# Reading a Designed Interface on Glutaredoxin, One Substitution at a Time

The target is a glutaredoxin from Chloroflexota, possibly one domain of it: MNARKQRIGAEEAWQMLSQAKEVYVVNGRKIQHWQPDETNKEAILAKAIGRSGNLRAPTIKIGDSYIVGFNEALYEEMM

The binder is an 82-residue miniprotein, and the starting design is: MKKKVIKLLKRLNKKALKKGIKDSTFYLGGNGVPIIPNEKYFIVYFSVVSLEDFDDDPEAREFGKEFYELAKEDSSYVIKIR

Here is the predicted structure of the unmutated complex.
Amino acid sequence: MNARKQRIGAEEAWQMLSQAKEVYVVNGRKIQHWQPDETNKEAILAKAIGRSGNLRAPTIKIGDSYIVGFNEALYEEMM
Amino acid sequence: MKKKVIKLLKRLNKKALKKGIKDSTFYLGGNGVPIIPNEKYFIVYFSVVSLEDFDDDPEAREFGKEFYELAKEDSSYVIKIR
Repeated sequence: MNARKQRIGAEEAWQMLSQAKEVYVVNGRKIQHWQPDETNKEAILAKAIGRSGNLRAPTIKIGDSYIVGFNEALYEEMM
Repeated sequence: MKKKVIKLLKRLNKKALKKGIKDSTFYLGGNGVPIIPNEKYFIVYFSVVSLEDFDDDPEAREFGKEFYELAKEDSSYVIKIR
């Protein structure tokens, strides 16, 4: 039983991420973060978009923040 | 039920209730999966999960697979809080 599938490409990802107050991007043990705006858009997308050309999974929205990538401890901290 | 995803969601539910967070959303290669905190049940609405968008990280991929299996069973999934 599936809902409509919608891939989140770079343009749609930016529409989502740019609305947040904080964007965190996880790469292994490294965590980077930004307050998104036009000056850091390219840097954010370079890290948030995967090889598929789509927003990396998992991505979680908690309050006014997005976390791109998997980090269980970060999820619990930000919640 | 012994799934790692369910254990994580239960912990997040407890924290969300304490902090008054109304909801959160997981994006798993497609539609968002809303997670609505509740004292008796943890409600997860249906999701389309695309494993292609996951990093090669084994923990991330296992998380995605468990969500994928849950989404196959129902358009919504209620997790009872004990």

Every structure and every effect on binding described here is computed, not measured in a laboratory.

## 1. K15→R with F63→H

K15, on the binder's first helix, lies against the target's E76 and M79. F63, on the second helix, rests on the target's P58 and F70. The two substitutions together are predicted to weaken binding greatly, and the working design stays as it was. The model finds no dependable placement for the variant, so its new contacts cannot be described. K15→R keeps the positive charge, whereas F63→H puts a more polar ring beside P58 and F70; that may be the costlier change, though the pair is not separated.

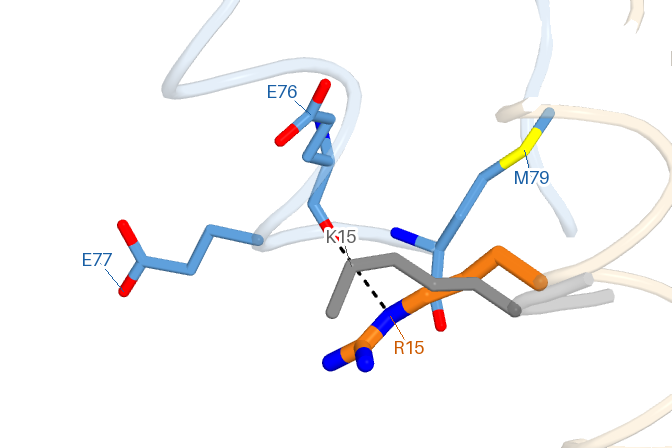
K15→R near the target's E76, E77 and M79, with the old side chain in gray, the new one in orange and the target's residues in blue. Here and below, any dashes link polar atoms that lie close in one sampled model; the text follows the consensus of the predictions, so the two can differ.

## 2. G29→E with N31→L

Both residues sit in a binder loop. G29 only grazes the target's K5, Q6, R7 and A57, and N31 comes just as lightly against R4 and Q6. Predicted affinity falls, and neither substitution is kept. An acidic side chain near basic K5 and R7 might have been expected to help, but the variant has no reliable modelled position, and the contacts do not explain the result.

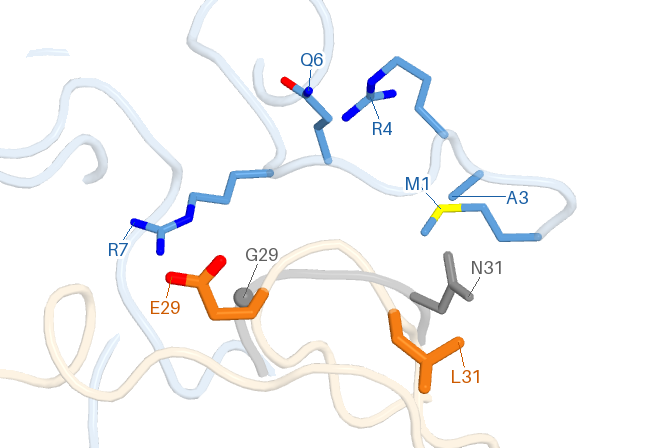
G29→E and N31→L beside the target's M1, A3, R4, Q6 and R7.

## 3. S50→N

S50, in a binder loop, makes only passing contact with the target's K5 and R7. Replacing it with asparagine is predicted to be beneficial, so N50 joins the working design. The new side chain rests against R7, and the binder's F26 now also touches the target's P58. Asparagine is larger than serine, which probably lets it cover more of R7.

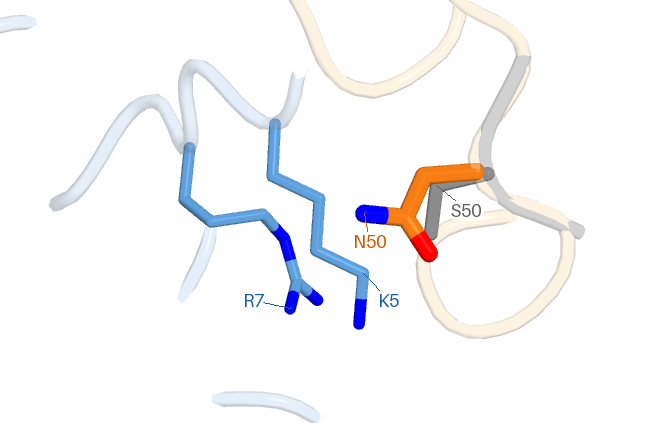
S50→N beside the target's K5 and R7.

## 4. A16→T with Y27→F

A16, on the first helix, touches the target's M79. Y27, on the first strand, contacts I8, M16, T59 and Y66, and pairs backbone to backbone with T59. With both substitutions, the design scores below the working design in the prediction, and neither is carried forward. T16 turns to I62 instead of M79. F27 keeps the backbone pairing but loses Y66, while L12 nearby loses Y75 and E76. Part of the cost may come from a bulkier, more polar residue at 16, but the substitutions are not tested apart.

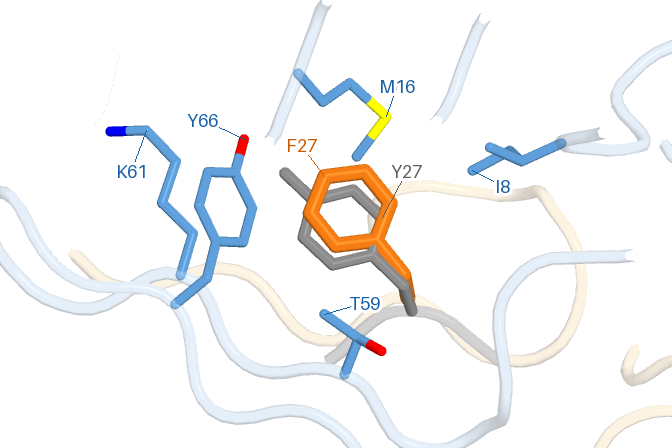
Y27→F among the target's I8, M16, T59, K61 and Y66.

## 5. G29→P with A60→E

G29 still lies lightly near the target's Q6, R7 and A57. A60, on the second helix, packs against F70. This pair is predicted to be strongly deleterious, and the working design is unchanged. No trustworthy pose emerges for either new residue. A charged glutamate in place of a small nonpolar alanine beside aromatic F70 is a likely problem, although proline at 29 may contribute.

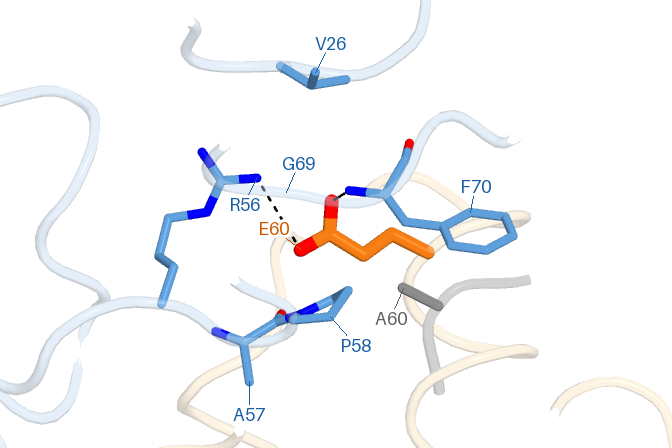
A60→E near the target's V26, R56, A57, P58, G69 and F70.

## 6. P37→F with Y41→E

P37 is on the binder's second strand and Y41 on its third; neither has a lasting contact with the target. Predicted affinity rises with the two together, and both enter the working design. F37 now reaches M79, while E41 still touches nothing on the target. Elsewhere, the side chain of S24 gains a hydrogen bond to the backbone of K61, and F26 gives up P58 and Y75. The new nonpolar contact with M79 is a plausible source of the gain, but Y41→E cannot be ruled out as a contributor.

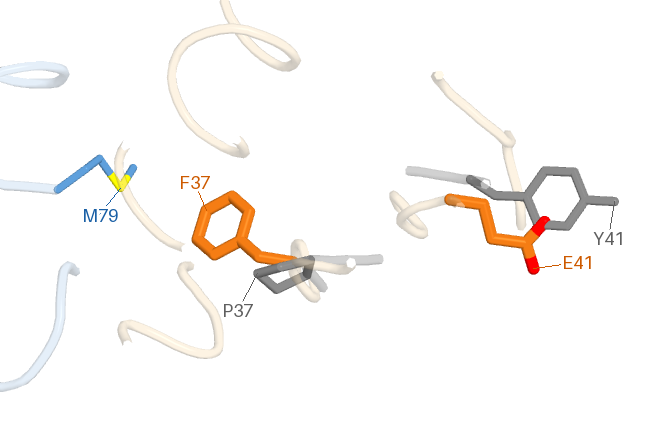
P37→F and Y41→E, with the target's M79.

## 7. F26→Q

F26, on the first strand, packs on the target's I60. Changing it to glutamine is predicted to weaken binding severely, and F26 stays. The variant's pose is too uncertain to read contacts from. The likely reason is that a polar amide is a poor substitute for an aromatic ring against isoleucine.

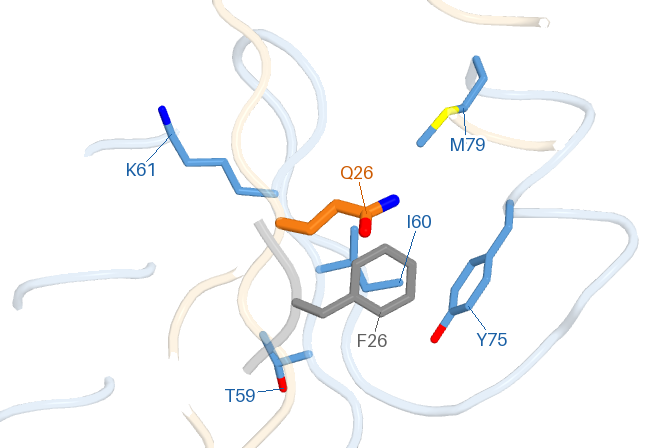
F26→Q near the target's T59, I60, K61, Y75 and M79.

## 8. A16→F with L28→F

A16 again faces the target's M79, and L28, in the loop after the first strand, sits on P58. Making both phenylalanine is predicted to be highly deleterious, so both original residues remain. Yet F16 touches I62 as well as M79, and F28 keeps P58. The losses lie around them: R11 no longer packs on E76, K19 loses a hydrogen bond to the backbone of E77, and I21 leaves M79. The bulk of F16 may disturb its neighbors, though L28→F is not separated from it.

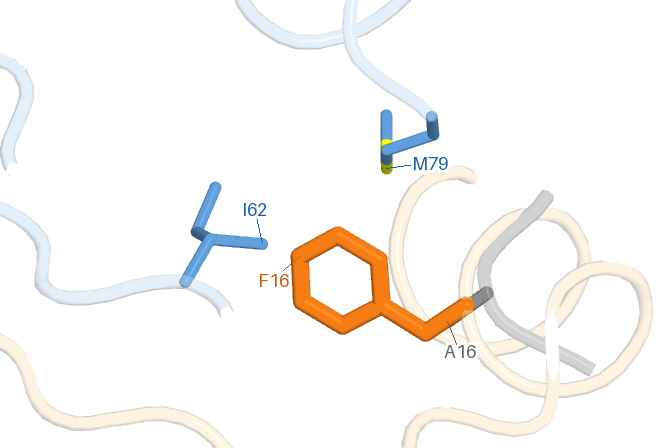
A16→F beside the target's I62 and M79.

## 9. S24→I

S24, on the first strand, holds the backbone of the target's K61 through a side-chain hydrogen bond. Exchanging it for isoleucine is predicted to strengthen binding, and I24 is carried forward. The hydrogen bond goes, but I24 packs on I60, I62 and M79, and F26 regains Y75. K19's bond to the backbone of E77 is lost. A nonpolar side chain probably suits these nonpolar neighbors better than serine does.

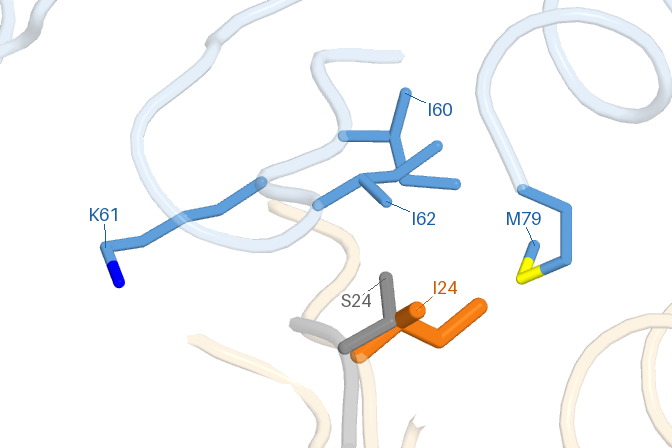
S24→I among the target's I60, K61, I62 and M79.

## 10. L12→N with Y27→M

L12, on the first helix, packs on the target's Y75, E76 and M79. Y27 has the contacts seen in trial 4, including its backbone pairing with T59. The double variant is predicted to be deleterious, and the working design keeps L12 and Y27. M27 retains all the old contacts and adds L55 and I60, whereas N12 loses Y75. That points toward the polar residue at 12 as a likely cost, without proving it.

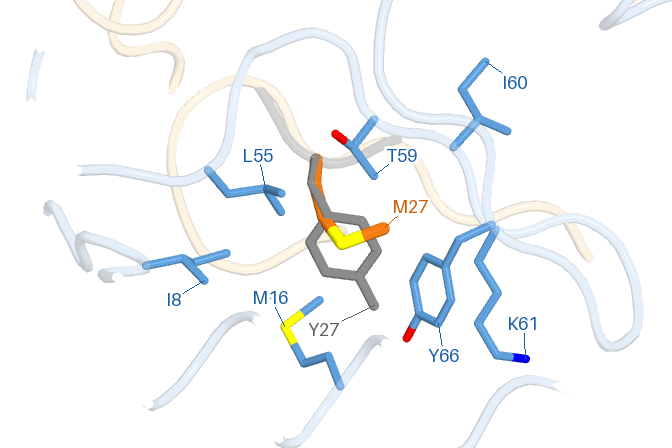
Y27→M among the target's I8, M16, L55, T59, I60, K61 and Y66.

## 11. L12→R

The same leucine, between the target's Y75, E76 and M79, now becomes arginine, with no other change. Predicted affinity falls steeply, and L12 remains. R12 keeps only M79 and forms no salt bridge with E76 despite their opposite charges. L8 loses E72, K15 loses E76 and I21 loses M79. As with asparagine, the contact with Y75 disappears, so losing nonpolar cover there is the likely trouble.

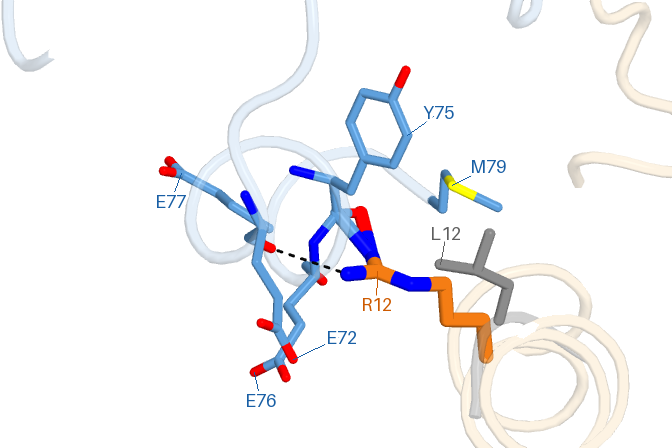
L12→R near the target's E72, Y75, E76, E77 and M79.

## 12. I21→L

I21, in the loop after the first helix, packs on the target's M79. Leucine here is predicted to be neutral, and the working design keeps isoleucine. L21 rests only lightly near I62, G63 and M79. The two side chains are equally nonpolar and similar in size, which may be why so little changes.

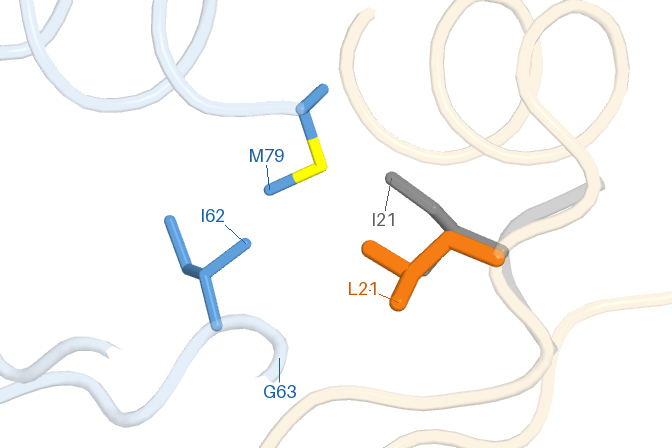
I21→L near the target's I62, G63 and M79.

## 13. Y27→F with F54→E

Y27 still contacts the target's I8, M16, T59 and Y66. F54, in the loop before the second helix, packs on A57 and P58. Together the substitutions score below the working design in the prediction, and neither is adopted. F27 keeps the T59 pairing but loses I8. E54 gains a salt bridge with R7 and a hydrogen bond to S52, yet loses P58, while D53 loses its own salt bridge with R7. The new charge may simply take over a partner that was already satisfied.

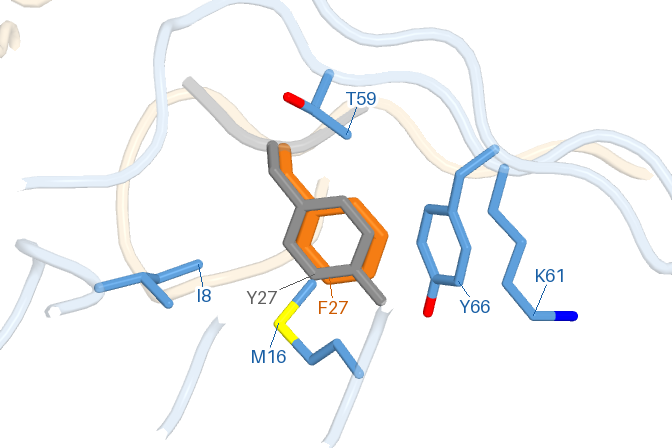
Y27→F among the target's I8, M16, T59, K61 and Y66.

## 14. I24→L with G32→P

I24, gained in trial 9, packs on the target's I60, I62 and M79; G32, in a loop, has no lasting target contact. The pair makes no real difference to predicted affinity, and the working design stands. L24 covers the same three residues, as might be expected from a nonpolar side chain of equal size, and P32 just grazes Q6. F26 loses Y75, apparently at little net cost.

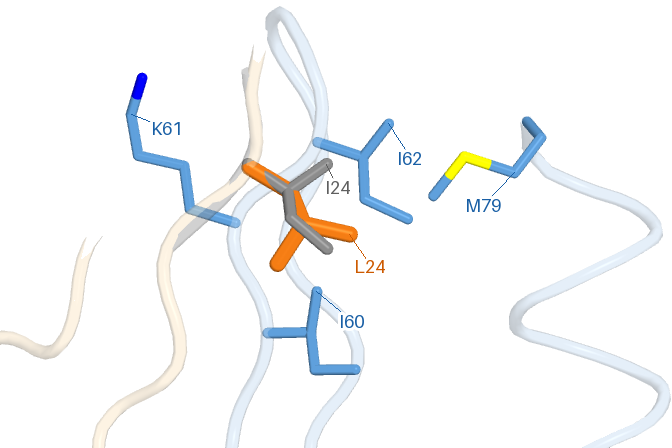
I24→L among the target's I60, K61, I62 and M79.

## 15. L12→V

L12 meets the target's Y75, E76 and M79, and this time the replacement is also nonpolar. Valine is nonetheless predicted to weaken binding greatly, so leucine stays. V12 reaches only M79, and F26 loses Y75 too. The shorter side chain probably leaves Y75 uncovered, the same contact lost with asparagine and arginine.

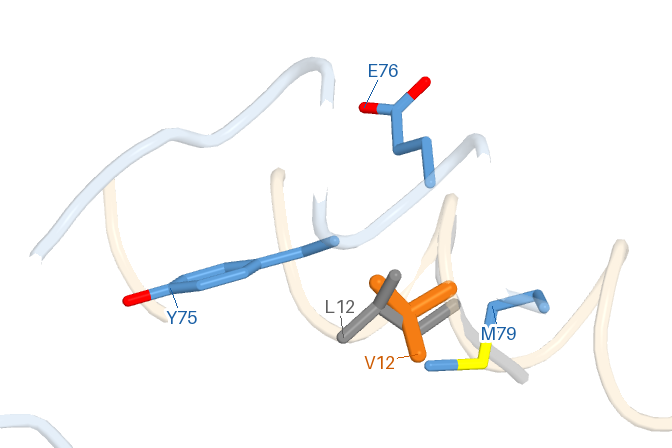
L12→V near the target's Y75, E76 and M79.

## 16. F63→Q

F63 returns, now changed alone, from its place against the target's P58 and F70. Glutamine is predicted to be strongly deleterious, and F63 is retained. The model gives no dependable pose for it. A polar, non-aromatic side chain is likely a poor match for proline and phenylalanine, which also fits the loss seen with histidine in trial 1.

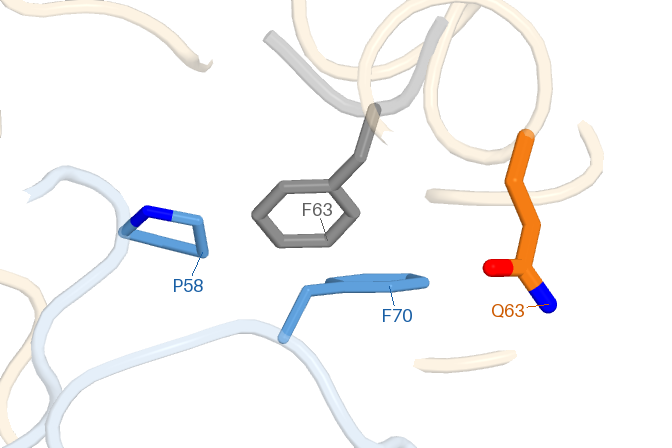
F63→Q near the target's P58 and F70, with the variant laid onto the earlier design's pose.

## 17. F42→I with V48→K

F42, on the third strand, and V48, in the loop that follows, both lack a steady contact with the target. The combination is predicted to strengthen binding by a large margin, and both substitutions are carried forward. I42 still touches nothing on the target. K48 lies close to K5, a like charge that should repel if anything, and K15 no longer packs on E76. The contacts leave this gain unexplained, and it cannot be assigned to either residue.

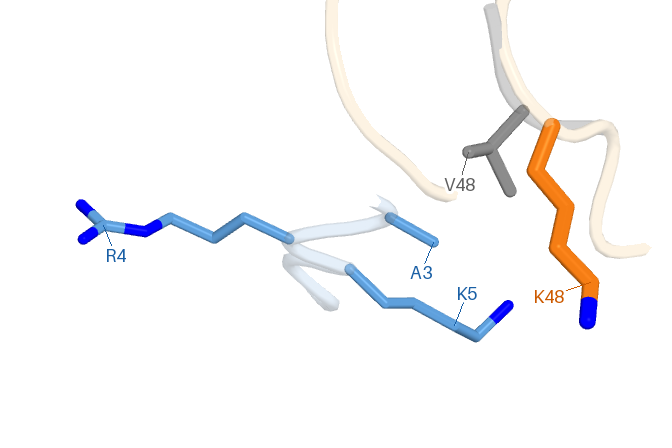
V48→K near the target's A3, R4 and K5.

## 18. D53→S

D53, in the loop before the second helix, forms a salt bridge with the target's R7, hydrogen bonds to S52 and N54, and a backbone pairing with A57. Serine is predicted to be deleterious here, and D53 remains. S53 keeps only the pairing with A57, although N50 gains a hydrogen bond to the backbone of Q6. Serine has no charge with which to hold R7, a likely reason for the loss.

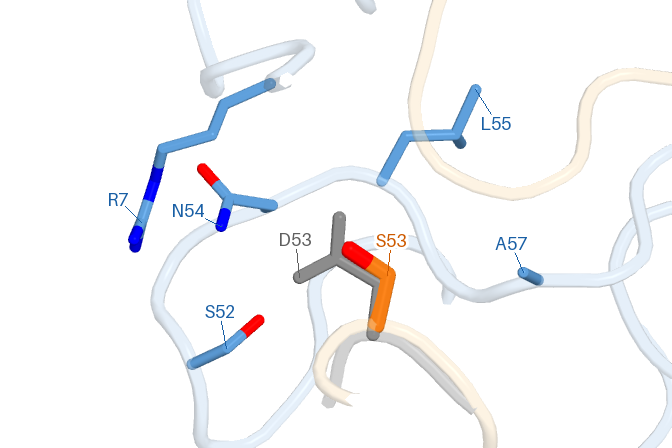
D53→S near the target's R7, S52, N54, L55 and A57.

## 19. V44→I

V44, on the third strand, has no steady contact with the target. Isoleucine leaves predicted affinity essentially unchanged, and valine is kept. I44 does not touch the target either, though K15 again packs on E76. A slightly larger nonpolar residue away from the interface would be expected to matter little.

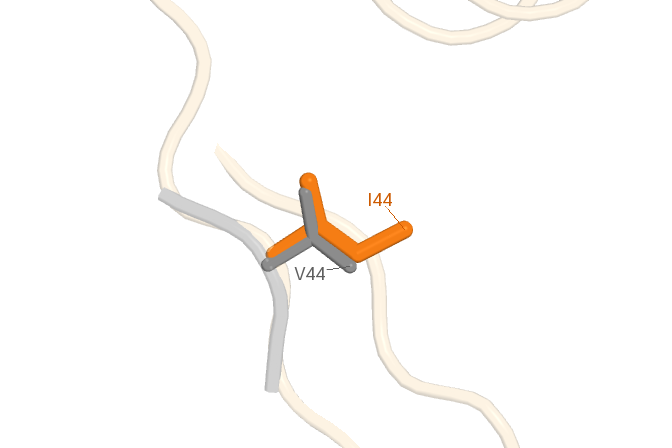
V44→I, with no target residue close enough to be drawn.

## The final design

The best design overall is the one reached in trial 17. It carries S24→I, P37→F, Y41→E, F42→I, V48→K and S50→N, and its predicted affinity is far above that of the start: MKKKVIKLLKRLNKKALKKGIKDITFYLGGNGVPIIFNEKEIIVYFSKVNLEDFDDDPEAREFGKEFYELAKEDSSYVIKIR

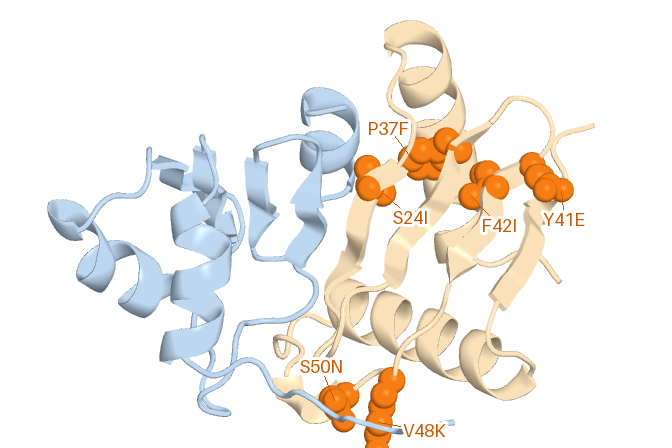
The whole final complex, with the target in pale blue, the binder in pale orange and the side chains that differ from the start as orange spheres.

## What this target wants from a binder

The predictions favor a nonpolar center flanked by charge. At 12, they favor leucine: asparagine, arginine and valine all lose the target's Y75, and the last two fail on their own. Aromatic residues are favored at 26, against I60, and at 63, against P58 and F70; glutamine is strongly disfavored at both. At 24, isoleucine improves on serine over I60, I62 and M79, and leucine seems to serve as well.

Near the target's basic R7, an acidic residue at 53 is favored, and asparagine at 50 helps. Beyond that loop, R11 forms salt bridges with the target's E72 and E76, but it was never varied.

Other lessons are less certain, because substitutions came in pairs. Alanine at 16 and 60, glycine at 29 and tyrosine at 27 look worth keeping, and phenylalanine at 37 may help by reaching M79. The gain from I42 and K48 is large but unexplained.

What the predictions advise against is polar or shortened side chains in the nonpolar center, and trusting a new contact by itself: E54 gained a salt bridge and F16 an extra neighbor, yet both variants were predicted to bind less well.